# Antibody Fv variants against the DNA mimic protein DMP19

The starting design was an antibody Fv that sat across a mostly helical face of its target, a DNA mimic protein DMP19 C-terminal domain-containing protein from Pseudomonadota. All structures and binding changes were computed, and none was measured in the lab.

Target sequence: MSITNSPTWAQLEARWGHGFDTLLAQEQEAIALWWLEAETMNGRLDQYFWNSAGDQALIALRGLHALHMPVTAKAFGDALALFGPHYPERRDARMEVLEALEAAHGEDLFEAPSRLIQDLPEDFVQAALDRLTELYRHL

Starting design: VH: QVQLVQSGAEVKKPGASVKVSCKAFGYTFTDFSMHWVRQAPGQGLEWVGWINPNGLVARYAQKFQGRVTMTRDTSISTAYMELSRLRSDDTAVYYCARIGDRGSRNYFEYWGQGTMVTVSS VL: DIQMTQSPSSVSASVGDRVTIACQASQSIYSNLNWYQQRPGKAPQLLIYKASTLQSGVPSRFSGSGSGTDFTLTINSLQPEDFATYYCQQSDSILATFGGGTKLEIK

Residues were numbered sequentially along each chain. Heavy-chain Ser33 and His35 hydrogen-bonded to target Asn42, while heavy-chain Trp50, Pro53, Val57 and Arg59 covered target Trp34, Ala38 and Met41. Light-chain Ser93, Ile94 and Leu95 gathered around target Trp35. Light-chain Asn32 hydrogen-bonded to target Trp50, and light-chain Tyr30 and Asp92 met target Arg91.

Each trial was ranked against the reference, the best design up to that point.

## Trial 1: heavy-chain p.Val57Trp, light-chain p.Asp92Ser

This variant was predicted to bind far more weakly than the starting design. Heavy-chain Val57 had rested against target Trp34, and light-chain Asp92 had formed a salt bridge to target Arg91 and a backbone hydrogen bond to target Ser52. The variant could not be placed reliably, so crowding by tryptophan and loss of the charge pair were only possible explanations.

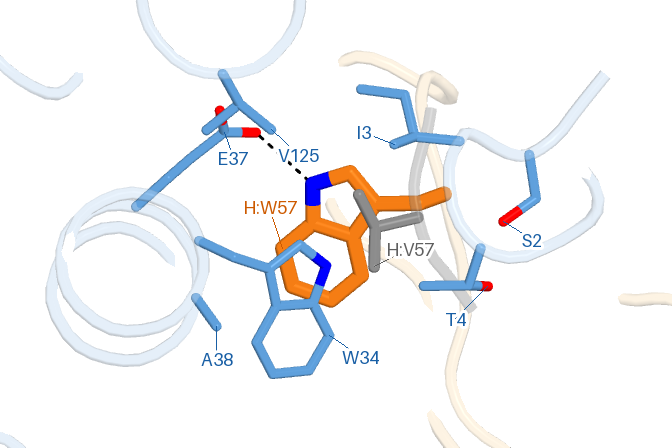
Heavy-chain p.Val57Trp near target Trp34 and Glu37, with the old side chain gray, the new one orange and target residues blue. Here and below, any dashes link polar atoms that lie close in one sampled model; the discussion ignores those that don't recur across predictions.

## Trial 2: heavy-chain p.Gly103Tyr, light-chain p.Asn32Asp

With these mutations, predicted binding was much weaker, and no dependable pose emerged. Heavy-chain Gly103 had grazed target Arg44, Asp46 and Gln47, where a tyrosine ring may not have fitted. The light-chain mutation put a charge on the previously neutral hydrogen-bond partner of target Trp50.

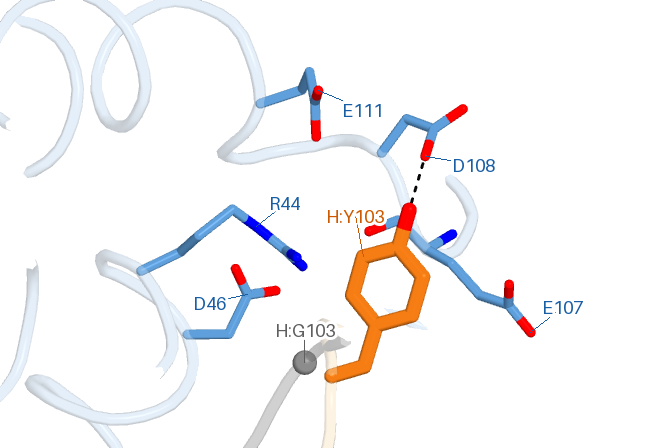
Heavy-chain p.Gly103Tyr beside target Arg44, Asp46 and Glu107.

## Trial 3: light-chain p.Asp92Ser, p.Ser93Asp and p.Ile94Tyr

The triple mutant was predicted to bind more weakly, and in a different pose. Light-chain residue 92 left target Ser52 and Arg91, and light-chain Asp93 lay against target Asn42 instead of Trp35. Light-chain Tyr94 met target Met41 and Gln118, whereas isoleucine had covered Trp35, Glu39 and Asn42. The new contacts apparently did not make up for the old.

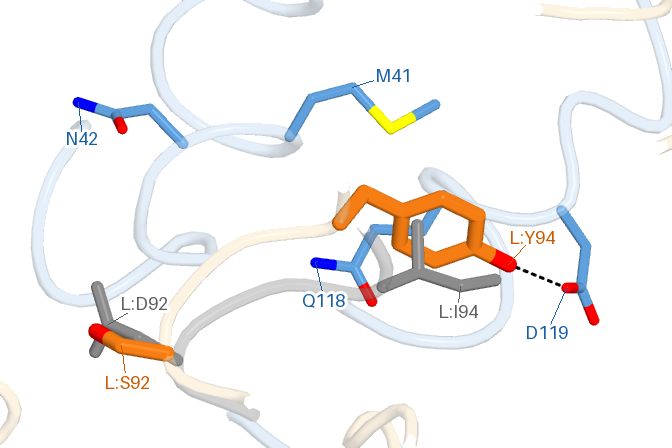
Light-chain p.Ile94Tyr and p.Asp92Ser near target Met41, Asn42 and Gln118, with the old binder overlaid on the variant's pose.

## Trial 4: heavy-chain p.Arg102Tyr, light-chain p.Ile94Arg

Far weaker binding was predicted for this pair. Heavy-chain Arg102 had only brushed target Glu107, but light-chain Ile94 had nestled among target Trp35, Glu39 and Asn42. A long, charged arginine may have suited that site poorly, although there was no trustworthy pose to check.

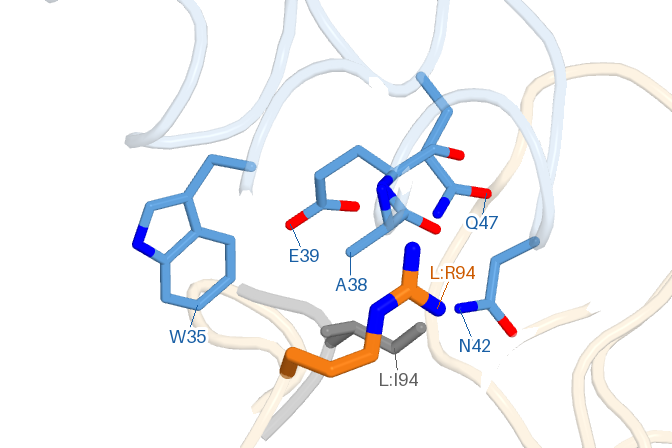
Light-chain p.Ile94Arg, overlaid on the reference pose, near target Trp35, Glu39 and Asn42.

## Trial 5: heavy-chain p.Leu56Phe and p.Arg105Val, light-chain p.Tyr30Asn

This combination was predicted to bind much more weakly, and its placement was uncertain. Both heavy-chain residues had been peripheral, while light-chain Tyr30 had lain across target Arg91, Asp92 and Met95. Losing that broad aromatic surface was a plausible cause, though it was not tested alone.

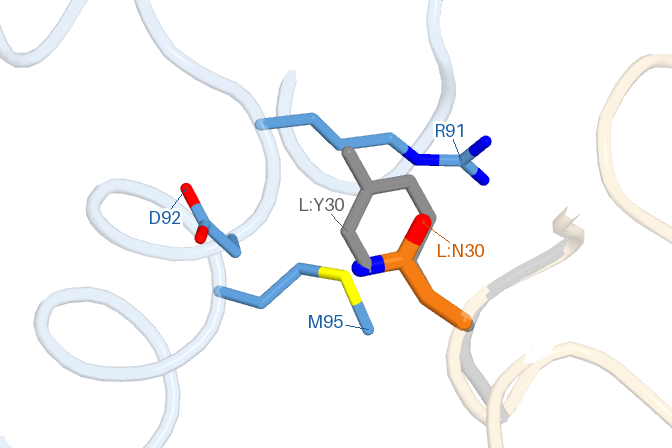
Light-chain p.Tyr30Asn beside target Arg91, Asp92 and Met95.

## Trial 6: heavy-chain p.Arg105Ile, light-chain p.Ser93Gln

This variant was predicted to bind more tightly and replaced the starting design as the reference. Heavy-chain residue 105 exchanged a faint contact with target Gln47 for one with Trp50, and light-chain Gln93 stayed against target Trp35.

Elsewhere, heavy-chain Ser104 settled against target Asp46, and new hydrogen bonds joined heavy-chain Gln65 to target Thr4 and the light-chain Ser91 backbone to target Asn51. The benefit may therefore have come from better overall seating.

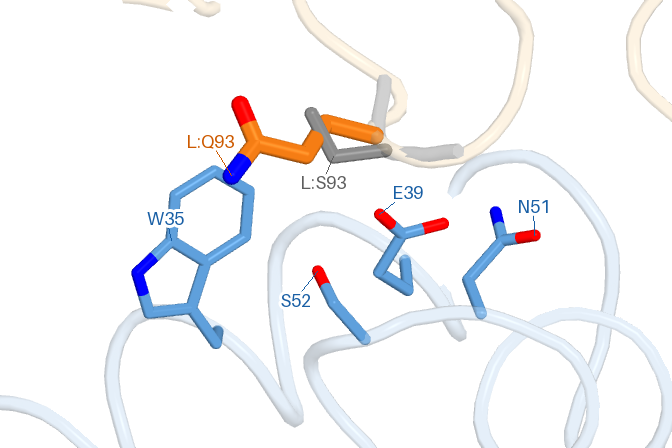
Light-chain p.Ser93Gln near target Trp35, Glu39 and Asn51.

## Trial 7: heavy-chain p.Leu56Asp and p.Ile99Thr

Predicted binding was about the same, and neither mutation was kept. Heavy-chain Leu56 had skirted target residues 118 to 120, and heavy-chain Ile99 had grazed target Asn42. Neither replacement made a lasting contact. Heavy-chain Arg102 gained a salt bridge to target Glu111 but also approached the positive target Arg44, so gains and losses may have cancelled.

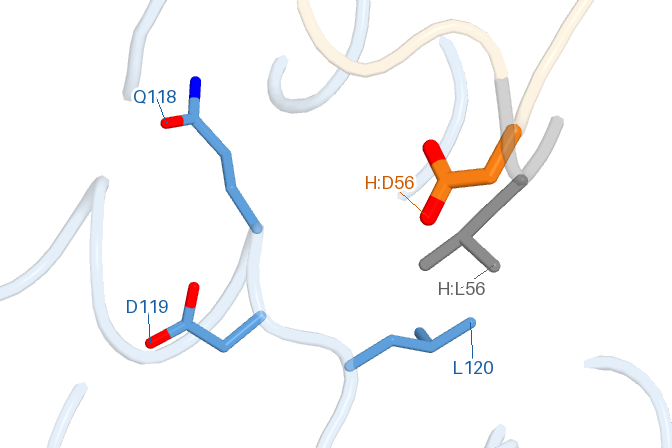
Heavy-chain p.Leu56Asp near target Gln118, Asp119 and Leu120.

## Trial 8: heavy-chain p.Leu56Arg, p.Gly103Lys and p.Asn106His

The resulting Fv was predicted to bind more weakly. Unlike glycine, heavy-chain Lys103 formed salt bridges to target Asp108 and Glu111. Heavy-chain His106 leaned on target Gln47, and heavy-chain Arg56 stayed peripheral. However, the lysine sat near target Arg44, and heavy-chain Arg59 lost its salt bridge to target Glu37, costs that may have outweighed the added contacts.

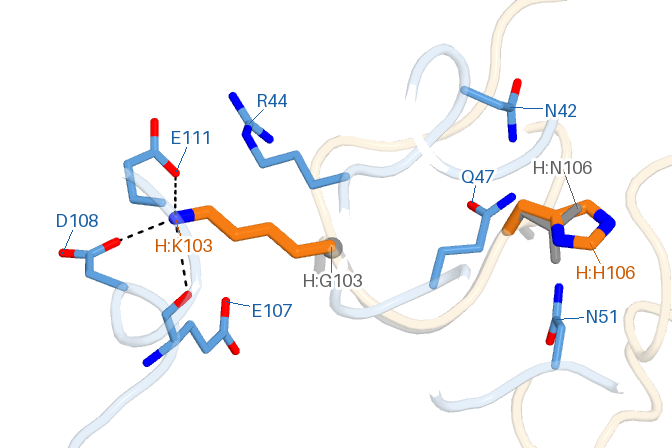
Heavy-chain p.Gly103Lys and p.Asn106His among target Arg44, Gln47, Asp108 and Glu111.

## Trial 9: heavy-chain p.Ser104Pro, light-chain p.Asn32Asp

Together, these mutations made predicted binding far weaker. Heavy-chain Pro104 kept serine's contact with target Trp50 but not with Asp46. Light-chain Asp32 still hydrogen-bonded to target Trp50 and added a salt bridge to target Arg91. Meanwhile, light-chain Ser91 and Asp92 lost backbone hydrogen bonds to target Asn51 and Ser52, suggesting that the new charge disturbed the neighbouring loop.

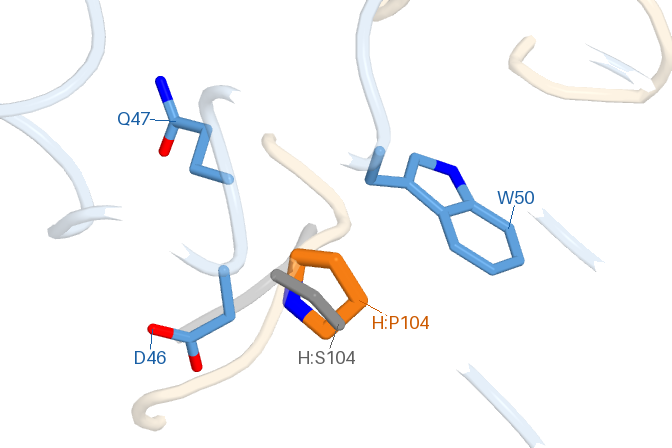
Heavy-chain p.Ser104Pro beside target Asp46, Gln47 and Trp50.

## Trial 10: heavy-chain p.Arg59Asn, light-chain p.Ser31Thr and p.Lys50Glu

This variant was predicted to bind more weakly than the reference. Heavy-chain Asn59 still touched target Trp34 but lacked arginine's salt bridge to Glu37. Light-chain Glu50 rested on target Trp50, giving up lysine's salt bridge to target Glu99, while light-chain residue 31 remained marginal. The lost charge pairs were the likeliest explanation.

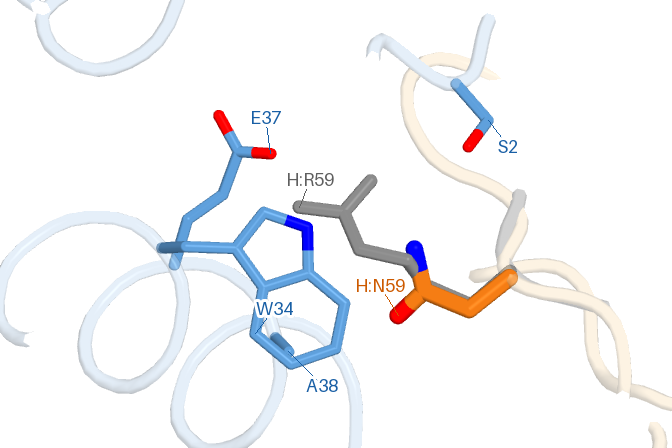
Heavy-chain p.Arg59Asn near target Trp34, Glu37 and Ala38.

## Trial 11: light-chain p.Tyr30Phe, p.Asn32Ile and p.Asp92Tyr

Much weaker binding was predicted, with no credible pose. Phenylalanine preserved the ring that had lain on target Arg91 and Met95. Isoleucine, however, had no polar side chain to offer target Trp50, and tyrosine could not replace the salt bridge to target Arg91. Those polar losses probably mattered more.

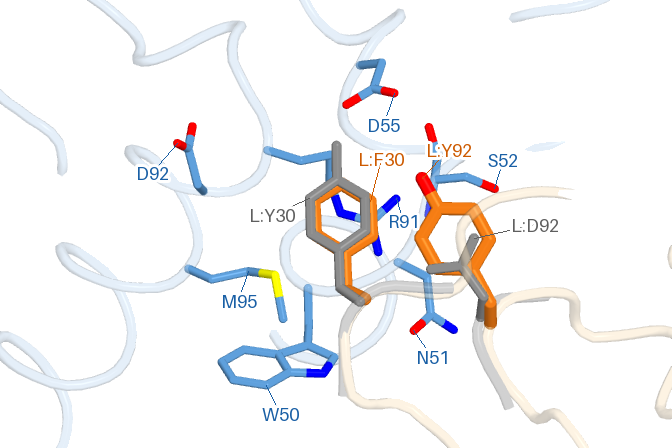
Light-chain p.Asp92Tyr and p.Tyr30Phe, overlaid on the reference pose, near target Ser52, Arg91 and Met95.

## Trial 12: light-chain p.Asn32Lys and p.Asp92His

The double mutant was predicted to bind far more weakly. It altered the partners of target Trp50, Ser52 and Arg91, adding a positive charge and removing a negative one. Repulsion from target Arg91 was possible, but the modelled complex was too uncertain to show it.

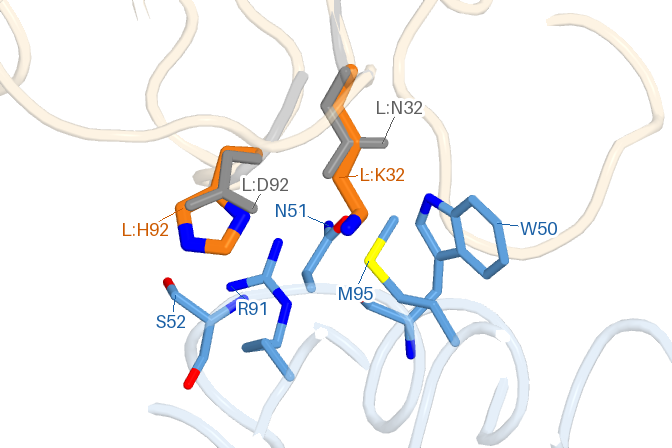
Light-chain p.Asp92His and p.Asn32Lys, overlaid on the reference pose, near target Trp50, Ser52 and Arg91.

## Trial 13: light-chain p.Asp92Glu and p.Gln93Asp

Predicted binding weakened sharply, and the Fv found no well-defined position. Glutamate kept the charge that had paired with target Arg91, but its extra length may have strained the backbone pairing with target Ser52. Alternatively, a short, charged aspartate may have been a poor neighbour for target Trp35.

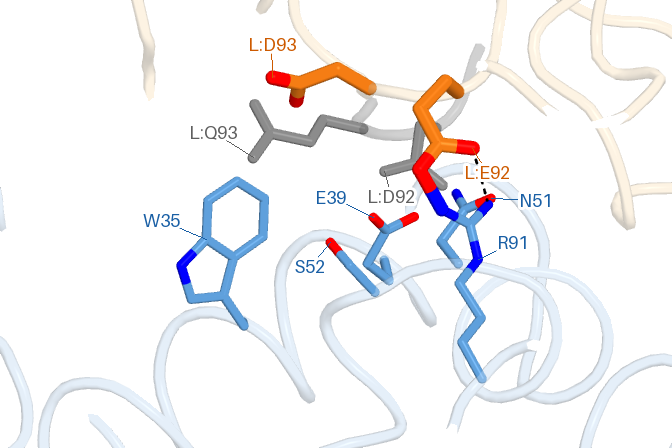
Light-chain p.Asp92Glu and p.Gln93Asp near target Trp35, Ser52 and Arg91.

## Trial 14: heavy-chain p.Asn52Ala and p.Ser104Pro

With this pair, the Fv was predicted to bind more tightly, and it became the reference. Heavy-chain Ala52 touched target Met41 more lightly than asparagine had. Heavy-chain Pro104 lost serine's contact with target Asp46 but stayed on target Trp50, where heavy-chain Ile105 joined it.

Proline may have stiffened the loop in a useful shape, though its effect was not isolated. Its presence here pointed to light-chain p.Asn32Asp as the likelier liability in trial 9.

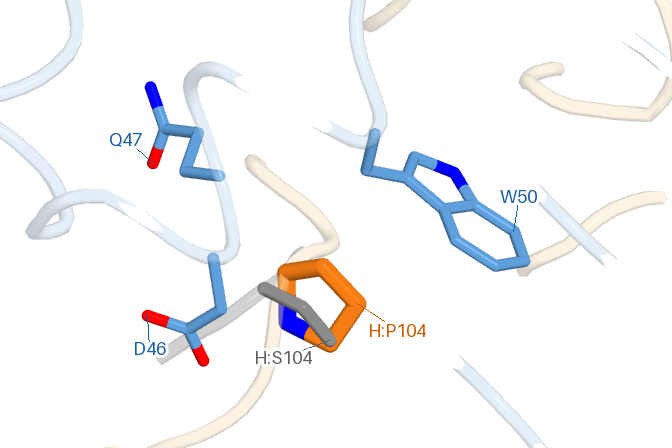
Heavy-chain p.Ser104Pro with target Asp46, Gln47 and Trp50.

## Trial 15: heavy-chain p.Arg59Trp, light-chain p.Asn32Tyr

This variant was predicted to bind much more weakly and could not be positioned with any certainty. Heavy-chain Arg59 had lain along target Trp34 and Ala38 while pairing with Glu37, and light-chain Asn32 had hydrogen-bonded to target Trp50. Bulky aromatic rings may have disrupted either polar contact.

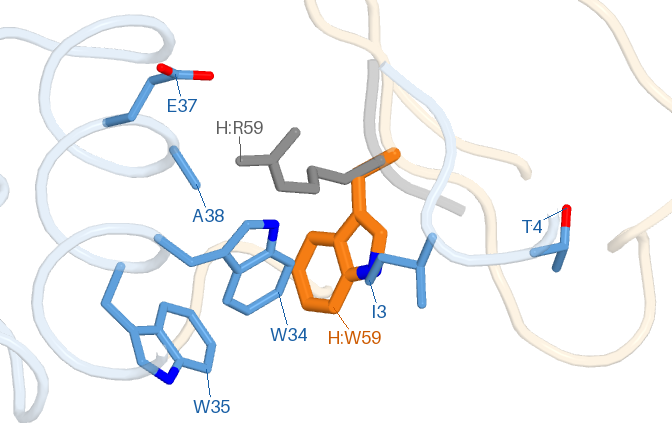
Heavy-chain p.Arg59Trp beside target Trp34, Glu37 and Ala38.

## Trial 16: heavy-chain p.Asn54Met, light-chain p.Ile94Asn

These mutations left predicted binding essentially unchanged and were not carried forward. Heavy-chain residue 54 lost its glancing contacts with target Met41 and Gln118. Light-chain Asn94 stayed against target Glu39 and Asn42 and added hydrogen bonds to target Glu39 and the Ala38 backbone, perhaps compensating for the lost hydrophobic packing.

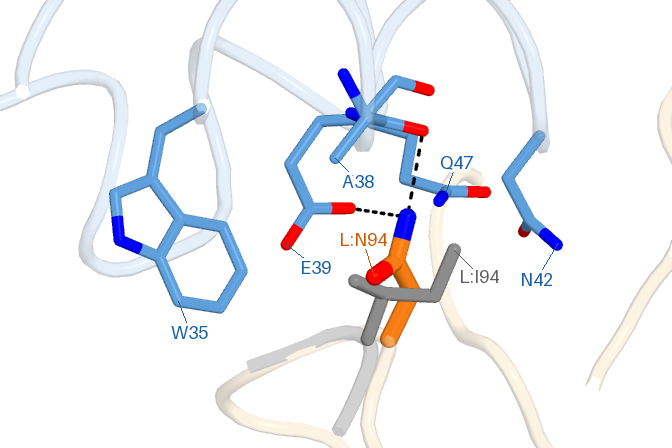
Light-chain p.Ile94Asn among target Ala38, Glu39 and Asn42.

## Trial 17: heavy-chain p.Ser33Ala and p.Trp50Phe, light-chain p.Ile94Phe

Tighter binding was predicted for this combination, which became the reference. Both heavy-chain mutations removed hydrogen bonds to target Asn42, although heavy-chain Phe50 still covered target Ala38, Met41 and Asn42. Light-chain Phe94 kept isoleucine's contacts and also reached target Trp34 and Trp35, while heavy-chain Asp31 gained a salt bridge to target Arg115. The smaller heavy-chain ring may have made room for wider aromatic packing, but no mutation was tested separately.

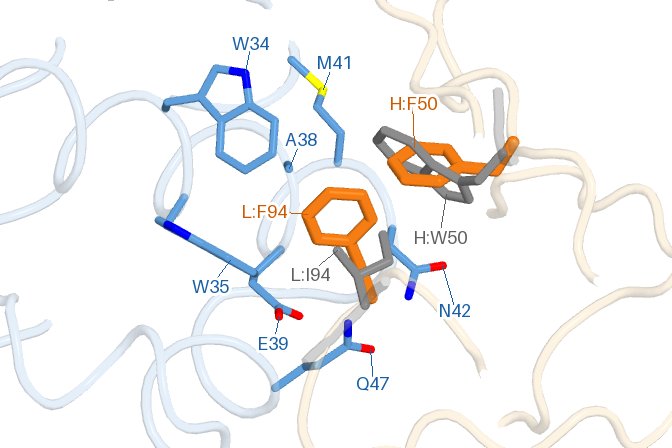
Light-chain p.Ile94Phe and heavy-chain p.Trp50Phe near target Trp34, Trp35, Ala38 and Asn42.

## The final design

The trial 17 variant ranked best and was predicted to bind far more tightly than the starting design. It carried heavy-chain p.Ser33Ala, p.Trp50Phe, p.Asn52Ala, p.Ser104Pro and p.Arg105Ile, with light-chain p.Ser93Gln and p.Ile94Phe.

Final design: VH: QVQLVQSGAEVKKPGASVKVSCKAFGYTFTDFAMHWVRQAPGQGLEWVGFIAPNGLVARYAQKFQGRVTMTRDTSISTAYMELSRLRSDDTAVYYCARIGDRGPINYFEYWGQGTMVTVSS VL: DIQMTQSPSSVSASVGDRVTIACQASQSIYSNLNWYQQRPGKAPQLLIYKASTLQSGVPSRFSGSGSGTDFTLTINSLQPEDFATYYCQQSDQFLATFGGGTKLEIK

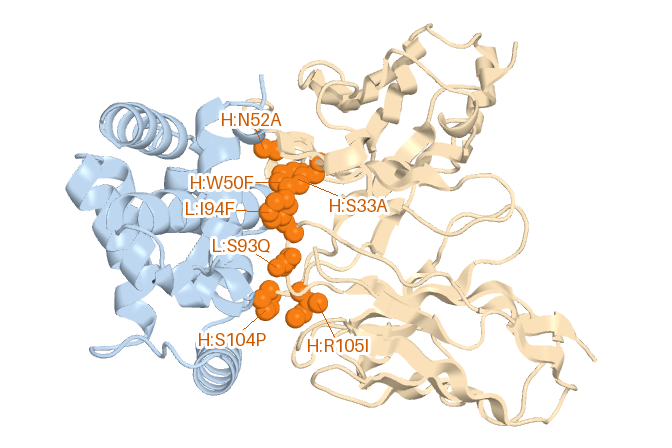
The final complex, with the target pale blue, the binder pale orange and side chains that differ from the start as orange spheres.

## What the predictions favored against this target

Along the target helix from Trp34 to Asn42, the predictions favored a largely nonpolar surface: heavy-chain Phe50, Ala52 and Val57 with light-chain Phe94 and Leu95. Light-chain Gln93 flanked target Trp35, and heavy-chain His35 kept a hydrogen bond to target Asn42. Light-chain position 94 also appeared to tolerate asparagine, whereas variants with arginine or tyrosine there ranked lower.

Around target Trp50 and Arg91, they favored nonpolar heavy-chain Pro104 and Ile105, together with aromatic Tyr30, neutral Asn32 and short, acidic Asp92 on the light chain. Charge pairs also linked heavy-chain Arg59 to target Glu37, light-chain Lys50 to target Glu99, and heavy-chain Asp31 to target Arg115.

The clearest thing to avoid was replacing light-chain Asn32 or Asp92, since every such variant was predicted to bind more weakly. So were those that removed heavy-chain Arg59 or put a large residue in place of heavy-chain Gly103, even when new salt bridges formed. Because mutations always came in groups, these single-position preferences remained inferences.